# Fitting a minibinder to an Aphanomyces Myb-like protein

A methionine on one of the target's helices lies against a cluster of the starting binder's aromatic rings, giving this site its most distinctive feature. The target is a Myb-like domain-containing protein from Aphanomyces, possibly just one domain of it, and the minibinder has 86 residues.

Target sequence: MTTPLTRRNFTDEEDLLLLRQVSADMPFLARRGFVMDKWAQTAQALAGCEEFGRPDFDAKKANNRFNALIEAHRKSNQESSRASGISEEVTEKVMLLNCCRPLTMPRK

Starting binder: SEEDEELYEQYFDKVYYYIWRALRLSKRELKSVKRQLRKSKSFRKIFKKFLKSGEYLGDLKIDIRREGDIAIVKVDGDELELDLNQ

Modelled complex:
């Protein structure tokens, strides 16, 4: 019997798994009143994924991590723009974060 | 409407991500594909059909394959072709 360890930090692999699921389900585009239901579905798919390794993952944790990833991406883009027009490698994480932009107009 | 155009951009970016993931295109090919997709009246018609259906974007079925220099993009059973050499 292994001693349980609480995983607090997300790895890059876990972040990719999260973003792949989010880009497929797009819970942030759900109608008002159903957004957290869709986040729960995304979280359930990830909780069932052995590679993700977080069986207690839920809607709030999924939404919170996604928002953190979006915010970090926005800051990274701002720094790259200031650094100059150096050609940057396009990664899957970058593509997923670009795909998962929050709406600028609130949904009713 | 503005809401429809914002949804179009999400739809576009999702399809574009699937193309990127499936085909491992060069930087030049990616720029060409993006431009072709932006100008595609067929793609706009497919999007308008999606709008009329009321389908949720999270249920969209996207399949991408390559036949030589042609990318074949299938969205919910509708197909379009993009020329990788343009």
């Amino acid at each position: 019997m292994t001693t349980p360890l609480t995983r607090r930090n997300f790895t890059d692999e876990e972040d990719l798994l999260l973003l792949r699921q989010v880009s497929a389900d797009m819970p942030f585009l759900a109608r008002r009143g159903f957004v957290m239901d869709k986040w729960a579905q995304t979280a359930q798919a990830l909780a069932g994924c052995e590679e993700f390794g977080r069986p207690d993952f839920d809607a709030k944790k999924a939404n919170n991590r996604f928002n953190a990833l979006i915010e970090a991406h926005r800051k990274s883009n701002q720094e790259s723009s200031r650094a100059s027009g150096i050609s940057e490698e396009v990664t899957e994480k970058v593509m997923l974060l670009n795909c998962c932009r929050p709406l600028t107009m609130p949904r009713k | 409407s503005e809401e429809d155009e914002e949804l179009y951009e999400q739809y576009f970016d999702k399809v574009y991500y699937y193309i990127w993931r499936a085909l491992r295109l060069s930087k030049r090919e990616l720029k060409s594909v993006k431009r072709q997709l932006r100008k595609s009246k067929s793609f706009r018609k497919i999007f308008k059909k999606f709008l009329k259906s009321g389908e949720y974007l999270g249920d969209l079925k996207i399949d991408i394959r390559r036949e030589g220099d042609i990318a074949i993009v299938k969205v919910d059973g509708d197909e379009l072709e993009l020329d990788l050499n343009q």

Every structure and binding effect described here is computed rather than measured.

The binder's first helix runs along the site, and a loop carrying binder Tyr56 and Leu57 sits beside target Met26 and Leu29. Each candidate makes one or more replacements in the working design, the best binder so far, and is compared with it.

## 1. Trp20→Tyr

What happens to binding when Trp20, in the binder's first helix, becomes tyrosine?

Result: It likely stays put, and the working design is unchanged. Tryptophan rests against target Thr91, Glu92 and Met95. The smaller tyrosine gives up Thr91 but keeps the others, which suggests that a single ring covers the useful part of this surface.

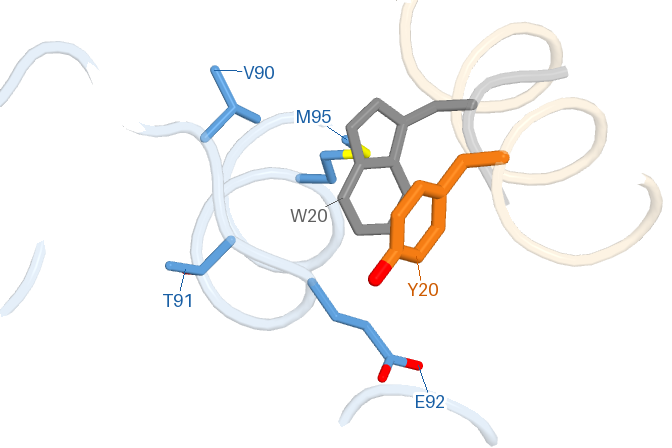
Trp20→Tyr near target Thr91, Glu92 and Met95, with the old side chain gray, the new one orange and the target's residues blue. Here and below, any dashes link polar atoms that lie close in one sampled model; a bond that most other predictions lack is treated as absent in the text.

## 2. Lys14→Val and Arg21→Lys

Is the pair Lys14→Val and Arg21→Lys, both in the first helix, deleterious to binding?

Result: Yes, it is predicted to be deleterious and is set aside. Binder Lys14 hydrogen-bonds to the backbone of target Ala24 and lies against Met26, while binder Arg21 has no consistent partner. The candidate cannot be placed reliably on the target. Valine's inability to form that bond is a plausible cause, but the two replacements are not separated.

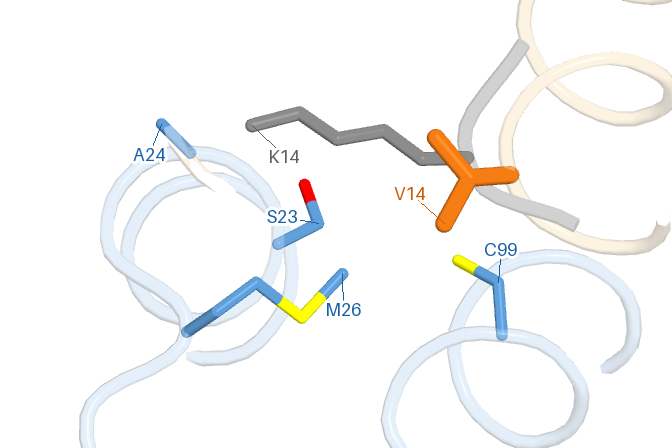
Lys14→Val near target Ser23, Ala24 and Met26.

## 3. Tyr56→Arg

How does Tyr56→Arg, in the binder's loop, alter the interaction with the target?

Result: The predicted interaction is diminished, so tyrosine stays. It hydrogen-bonds to the backbone of target Asp25 and Met26 and touches Leu29 and Lys38. With arginine, no dependable bound arrangement emerges. A flexible positive side chain may sit poorly near the target's lysine, though there are no new contacts to confirm this.

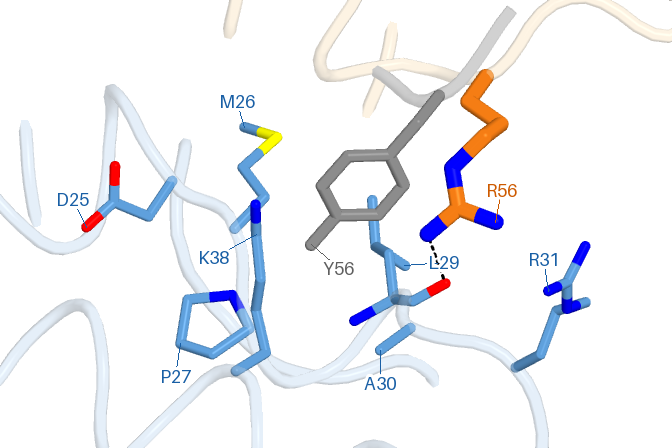
Tyr56→Arg near target Asp25, Met26, Leu29 and Lys38.

## 4. Gln10→Ile

True or false: would Gln10→Ile, in the first helix, outperform the working design?

Result: True, it is predicted to outperform it, and it becomes the working design. Glutamine touches target Leu29 and hydrogen-bonds to the Arg101 backbone. Isoleucine gives up that bond and nestles among target Met26, Leu29 and Leu103, while binder Leu7 gains contact with both leucines. Covering this nonpolar patch probably more than repays the lost bond.

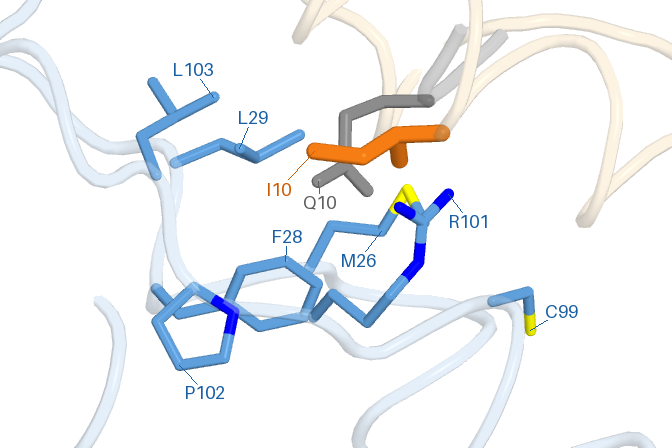
Gln10→Ile near target Met26, Leu29, Arg101 and Leu103.

## 5. Tyr17→Phe

What happens to binding in the Tyr17→Phe candidate, which changes the first helix?

Result: It likely goes down sharply, and tyrosine is retained. Tyrosine lies against target Glu92, Met95 and Leu96 and hydrogen-bonds to Glu92. Phenylalanine keeps Met95 and Leu96 but loses Glu92 entirely, and binder Ile10 slips off target Met26. The rings differ only by a hydroxyl, so its bond to the glutamate appears to be an important anchor.

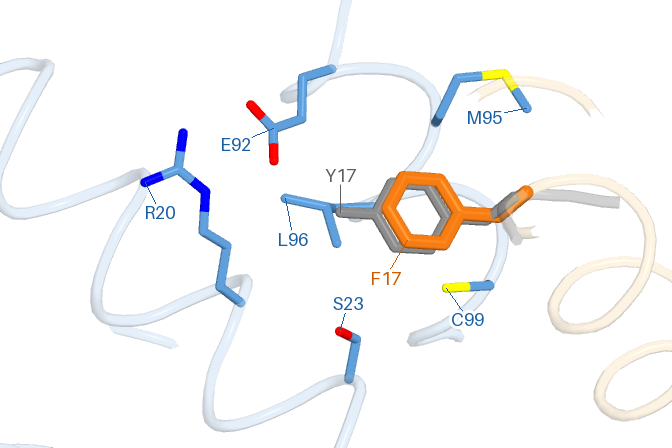
Tyr17→Phe near target Glu92, Met95 and Leu96.

## 6. Lys14→Asn

Is Lys14→Asn deleterious to binding of the target?

Result: Yes, the predicted loss is large, and lysine stays. In the current working design, it hydrogen-bonds to the backbone of target Ser23 and touches Met26. Asparagine touches Met26 and Cys99 but makes no such bond. Like valine, it may be too short to deliver a donor to the target's backbone.

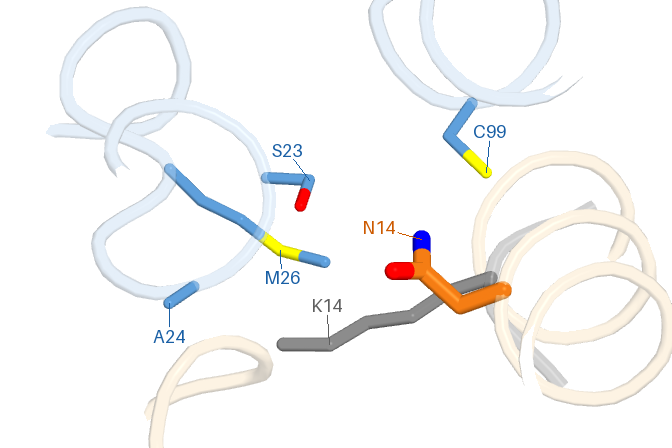
Lys14→Asn near target Ser23, Met26 and Cys99.

## 7. Glu6→Asp

How does Glu6→Asp, early in the first helix, alter the interaction?

Result: It is expected to leave the interaction essentially unaltered, so glutamate remains. Glutamate hydrogen-bonds to both the side chain and backbone of target Thr104 and rests against Leu103 and Thr104. The shorter aspartate loses the packing but preserves the bonds, suggesting that the carboxylate does most of the work.

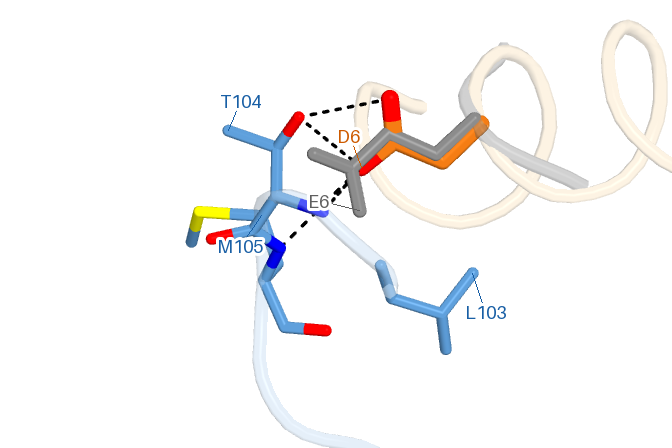
Glu6→Asp near target Leu103 and Thr104.

## 8. Glu6→Ser

True or false: would Glu6→Ser outperform the working design?

Result: False, it is predicted to underperform and is dropped. Serine loses the hydrogen bonds to target Thr104 and only grazes Leu103. Taken with aspartate, this implies that the position can be shortened as long as an acceptor still reaches the threonine.

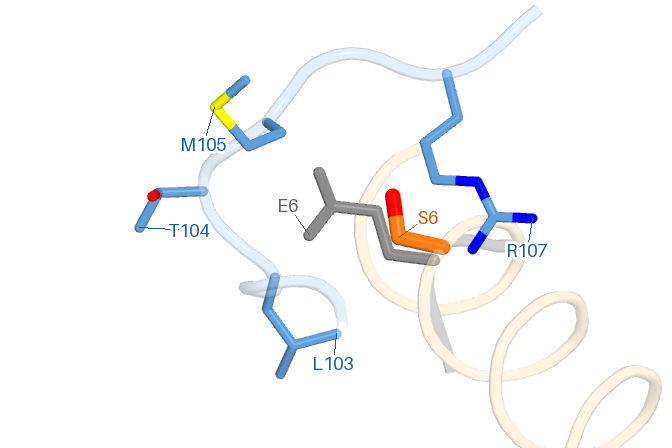
Glu6→Ser near target Leu103 and Thr104.

## 9. Glu3→Trp and Tyr17→Trp

What happens to binding when Glu3 and Tyr17, both in the first helix, become tryptophan?

Result: It likely falls steeply, and neither replacement is kept. Binder Trp3 adds target Leu103 to glutamate's contact with Arg107. Binder Trp17 keeps Met95 and Leu96 but loses Glu92. Binder Leu7 also leaves target Leu103, and Ile10 leaves target Met26. The resemblance to Tyr17→Phe makes position 17 the likelier cause, although Trp3 is not tested alone.

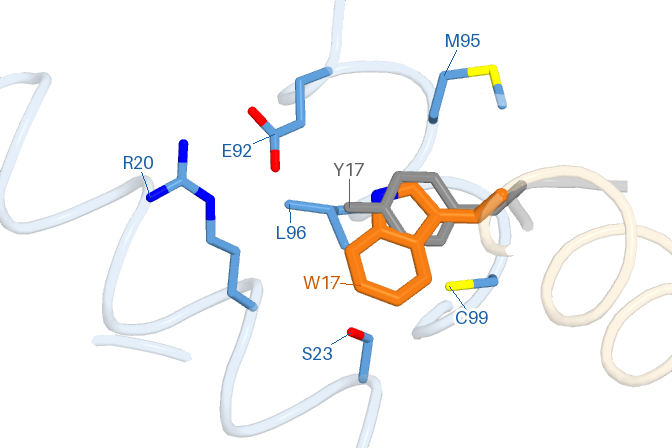
Tyr17→Trp near target Glu92, Met95 and Leu96.

## 10. Leu7→Phe

Is Leu7→Phe, in the first helix, deleterious to binding?

Result: No, it is predicted to be neutral, and leucine stays. Leucine sits against target Leu29 and Leu103, whereas phenylalanine only brushes them. Close packing from this position seems dispensable, at least when the side chain remains nonpolar.

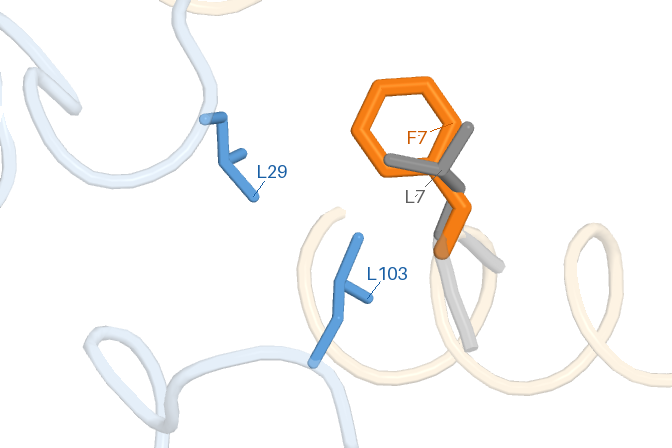
Leu7→Phe near target Leu29 and Leu103.

## 11. Tyr17→Val

How does Tyr17→Val alter the interaction with the target?

Result: The predicted interaction is greatly diminished, so tyrosine remains. Valine keeps target Met95 and Leu96 but loses Glu92. Binder Arg21 forms a salt bridge with that glutamate, yet also nears the like-charged target Arg20. Binder Lys14 trades its bond to target Ser23 for contact with Cys99, and binder Leu7 leaves target Leu103. Nonpolar contact at position 17 again seems insufficient without the hydroxyl.

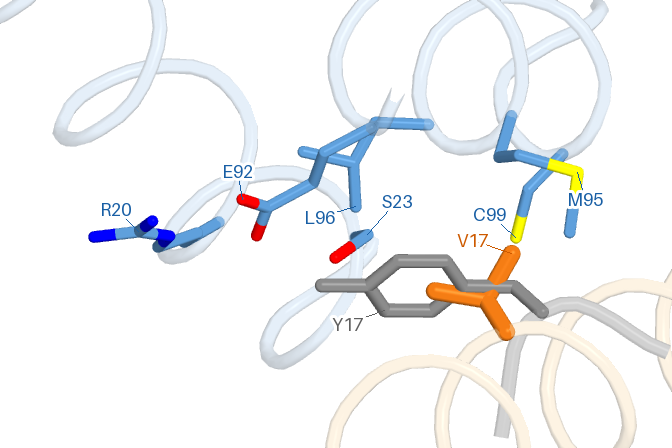
Tyr17→Val near target Arg20, Glu92, Met95 and Leu96.

## 12. Glu3→Tyr

True or false: would Glu3→Tyr outperform the working design?

Result: True, it is expected to do better, and Tyr3 joins Ile10 in the working design. Glutamate touches only target Arg107, while tyrosine spreads across Leu103, Met105 and Arg107. A broad ring probably suits the nonpolar parts of this target loop. The gain comes even though binder Leu7 loses contact with target Leu29 and Leu103.

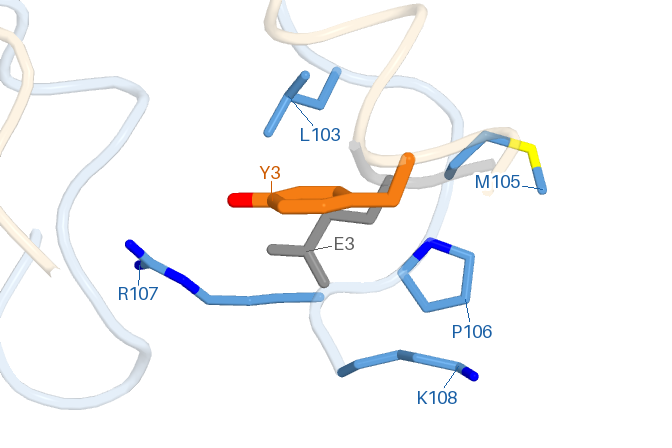
Glu3→Tyr near target Leu103, Met105 and Arg107.

## 13. Trp20→Tyr

What happens to binding when Trp20→Tyr is made with Tyr3 and Ile10 in place?

Result: It likely stays put, and tryptophan is retained. Tyrosine again keeps target Glu92 and Met95 while losing Thr91, and binder Tyr17 also loses its contact with Met95. Either ring appears adequate at position 20 in both backgrounds.

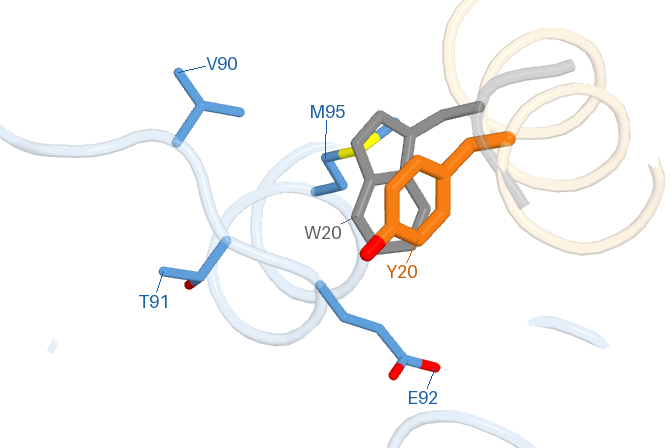
Trp20→Tyr near target Thr91, Glu92 and Met95.

## 14. Tyr56→Ser

Is Tyr56→Ser deleterious to binding of the target?

Result: Yes, it is predicted to be deleterious and is not kept. Tyrosine bonds to the backbone of target Asp25 and Met26 and here touches Leu29, Ala30 and Lys38. Serine makes no lasting contact. It also carries a hydroxyl, but presumably holds it too far from the target.

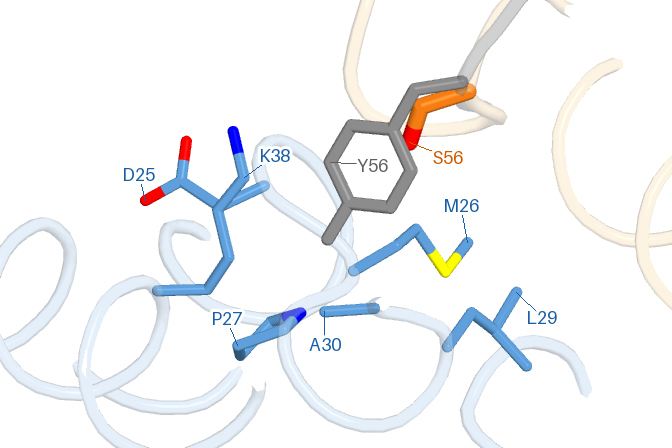
Tyr56→Ser near target Asp25, Met26, Leu29, Ala30 and Lys38.

## 15. Tyr16→His

How does Tyr16→His, in the first helix, alter the interaction?

Result: The predicted interaction is about the same, so tyrosine stays. Both rings lean on target Met95, which binder Leu30 now touches too. Binder Arg21 gains a salt bridge to target Glu92 while approaching target Arg20, effects that may offset each other. A smaller, more polar ring seems sufficient here.

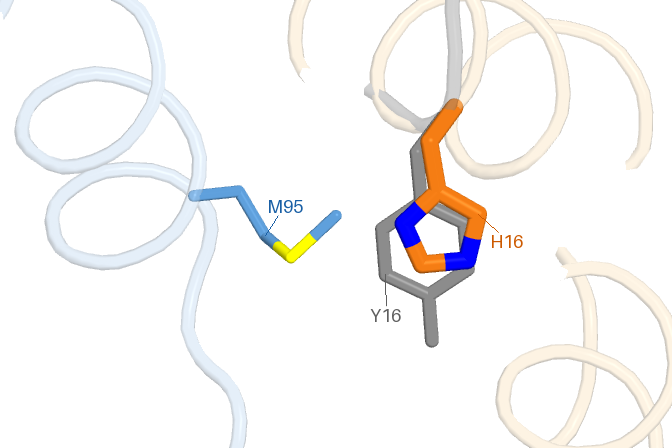
Tyr16→His near target Met95.

## 16. Ile10→Asn and Tyr56→Asn

True or false: would Ile10→Asn together with Tyr56→Asn outperform the working design?

Result: True, the pair is predicted to outperform it, and both are carried forward. Binder Asn10 leaves isoleucine's patch of target Met26, Leu29 and Leu103. It lies against Cys99 and Arg101 instead, hydrogen-bonding to the arginine's side chain and backbone. Binder Asn56 exchanges tyrosine's contacts for a bond to the target Leu29 backbone, and binder Leu7 regains target Leu103. Short amides may fit these polar groups well, but neither replacement can be credited alone.

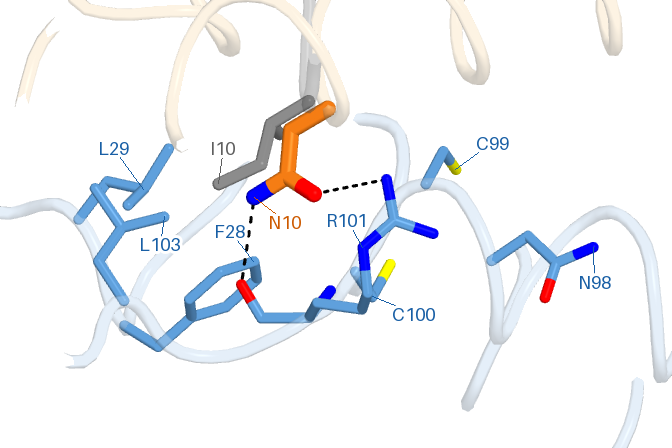
Ile10→Asn near target Leu29, Cys99, Arg101 and Leu103.

## 17. Asn56→Ile

What happens to binding in the Asn56→Ile candidate?

Result: It likely goes down, so asparagine stays. Isoleucine cannot make asparagine's hydrogen bond to the target Leu29 backbone and merely skims that residue. With the tyrosine and serine results, this suggests that position 56 benefits from a donor that reaches the target's backbone.

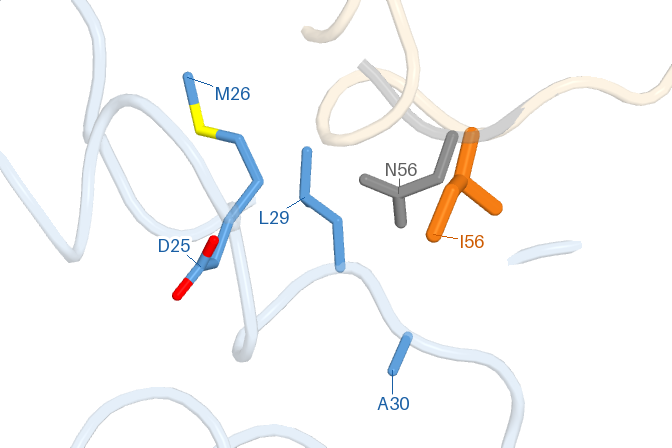
Asn56→Ile near target Met26, Leu29 and Ala30.

## 18. Leu7→Lys

Is Leu7→Lys deleterious to binding of the target?

Result: Yes, strongly so in the prediction, and leucine is retained. Lysine still touches target Leu103, but binder Asn10 loses its contact with target Cys99 and its bond to the Arg101 side chain. Binder Tyr16 leaves target Met95, binder Arg21 nears target Arg20, and binder Lys27 picks up target Glu88 and Val90. Since phenylalanine is tolerated, a charge beside the nonpolar patch may be shifting the whole helix.

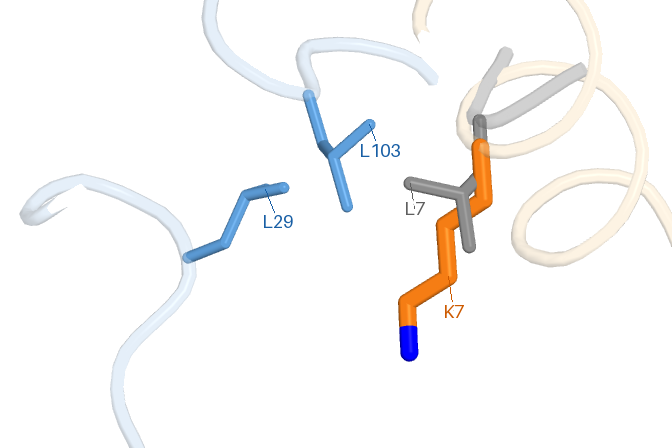
Leu7→Lys near target Leu29 and Leu103.

## 19. Glu2→Tyr

How does Glu2→Tyr, at the start of the first helix, alter the interaction?

Result: It is predicted to leave binding roughly unaltered, and glutamate stays. Glutamate touches target Met105, whereas tyrosine finds no regular partner. Binder Tyr3 and Glu6 also lose their respective packing and backbone bond with Met105, and binder Leu7 leaves target Leu103. The contacts do not explain why these losses cost so little.

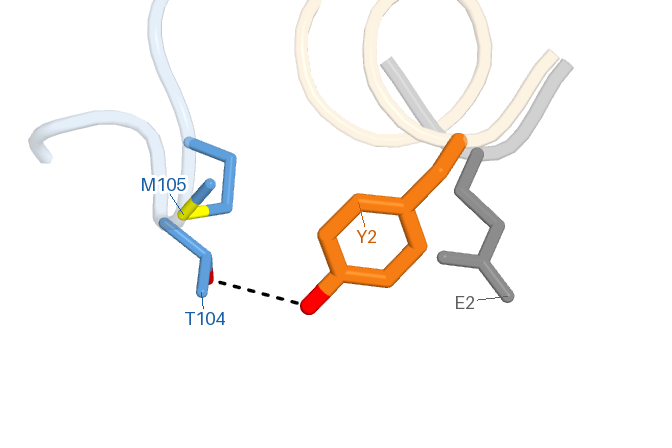
Glu2→Tyr near target Thr104 and Met105.

## The final design

The best design overall is candidate 16, which differs from the start by Glu3→Tyr, Gln10→Asn and Tyr56→Asn. It is predicted to bind far better than the starting binder, and its interface is modelled with confidence.

Final binder: SEYDEELYENYFDKVYYYIWRALRLSKRELKSVKRQLRKSKSFRKIFKKFLKSGENLGDLKIDIRREGDIAIVKVDGDELELDLNQ

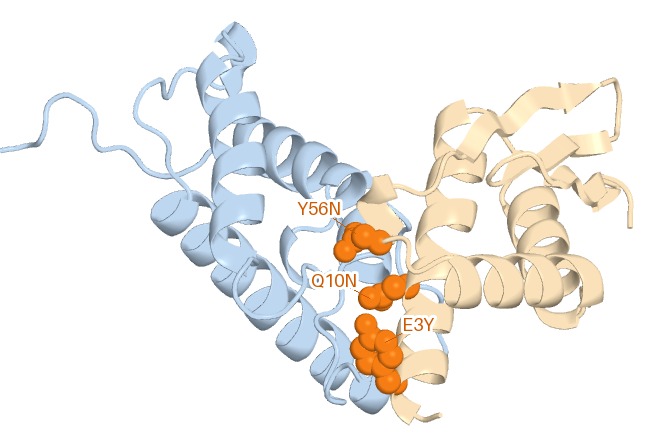
The whole final complex, with the target pale blue, the binder pale orange and the side chains that differ from the start as orange spheres.

## What this target wants from a binder

The predictions favor a helix that combines nonpolar contact with well-placed hydrogen bonds. Binder position 17 is the most demanding of those tested: tyrosine covers target Met95 and Leu96 while bonding to Glu92, and every candidate without it fares far worse. Position 14 favors lysine's long reach to the target backbone around Ser23, and position 6 favors an acidic side chain that bonds to target Thr104.

Tyrosine at binder position 3 suits the target loop from Leu103 to Arg107. Position 10 can use isoleucine against the target's nonpolar patch, but the best predicted combination has asparagine there, bonding to target Arg101, and another at position 56, bonding to the target Leu29 backbone. Binder Asp13 forms a salt bridge with target Arg101 and binder Leu57 covers target Met26 and Leu29, though neither is tested by replacement.

Binder positions 16 and 20 accept the alternative rings tried, position 7 accepts leucine or phenylalanine, and position 2 tolerates tyrosine. The predictions argue against lysine at 7, serine at 6, short side chains at 14, losing the tyrosine at 17, and arginine, serine or isoleucine at 56.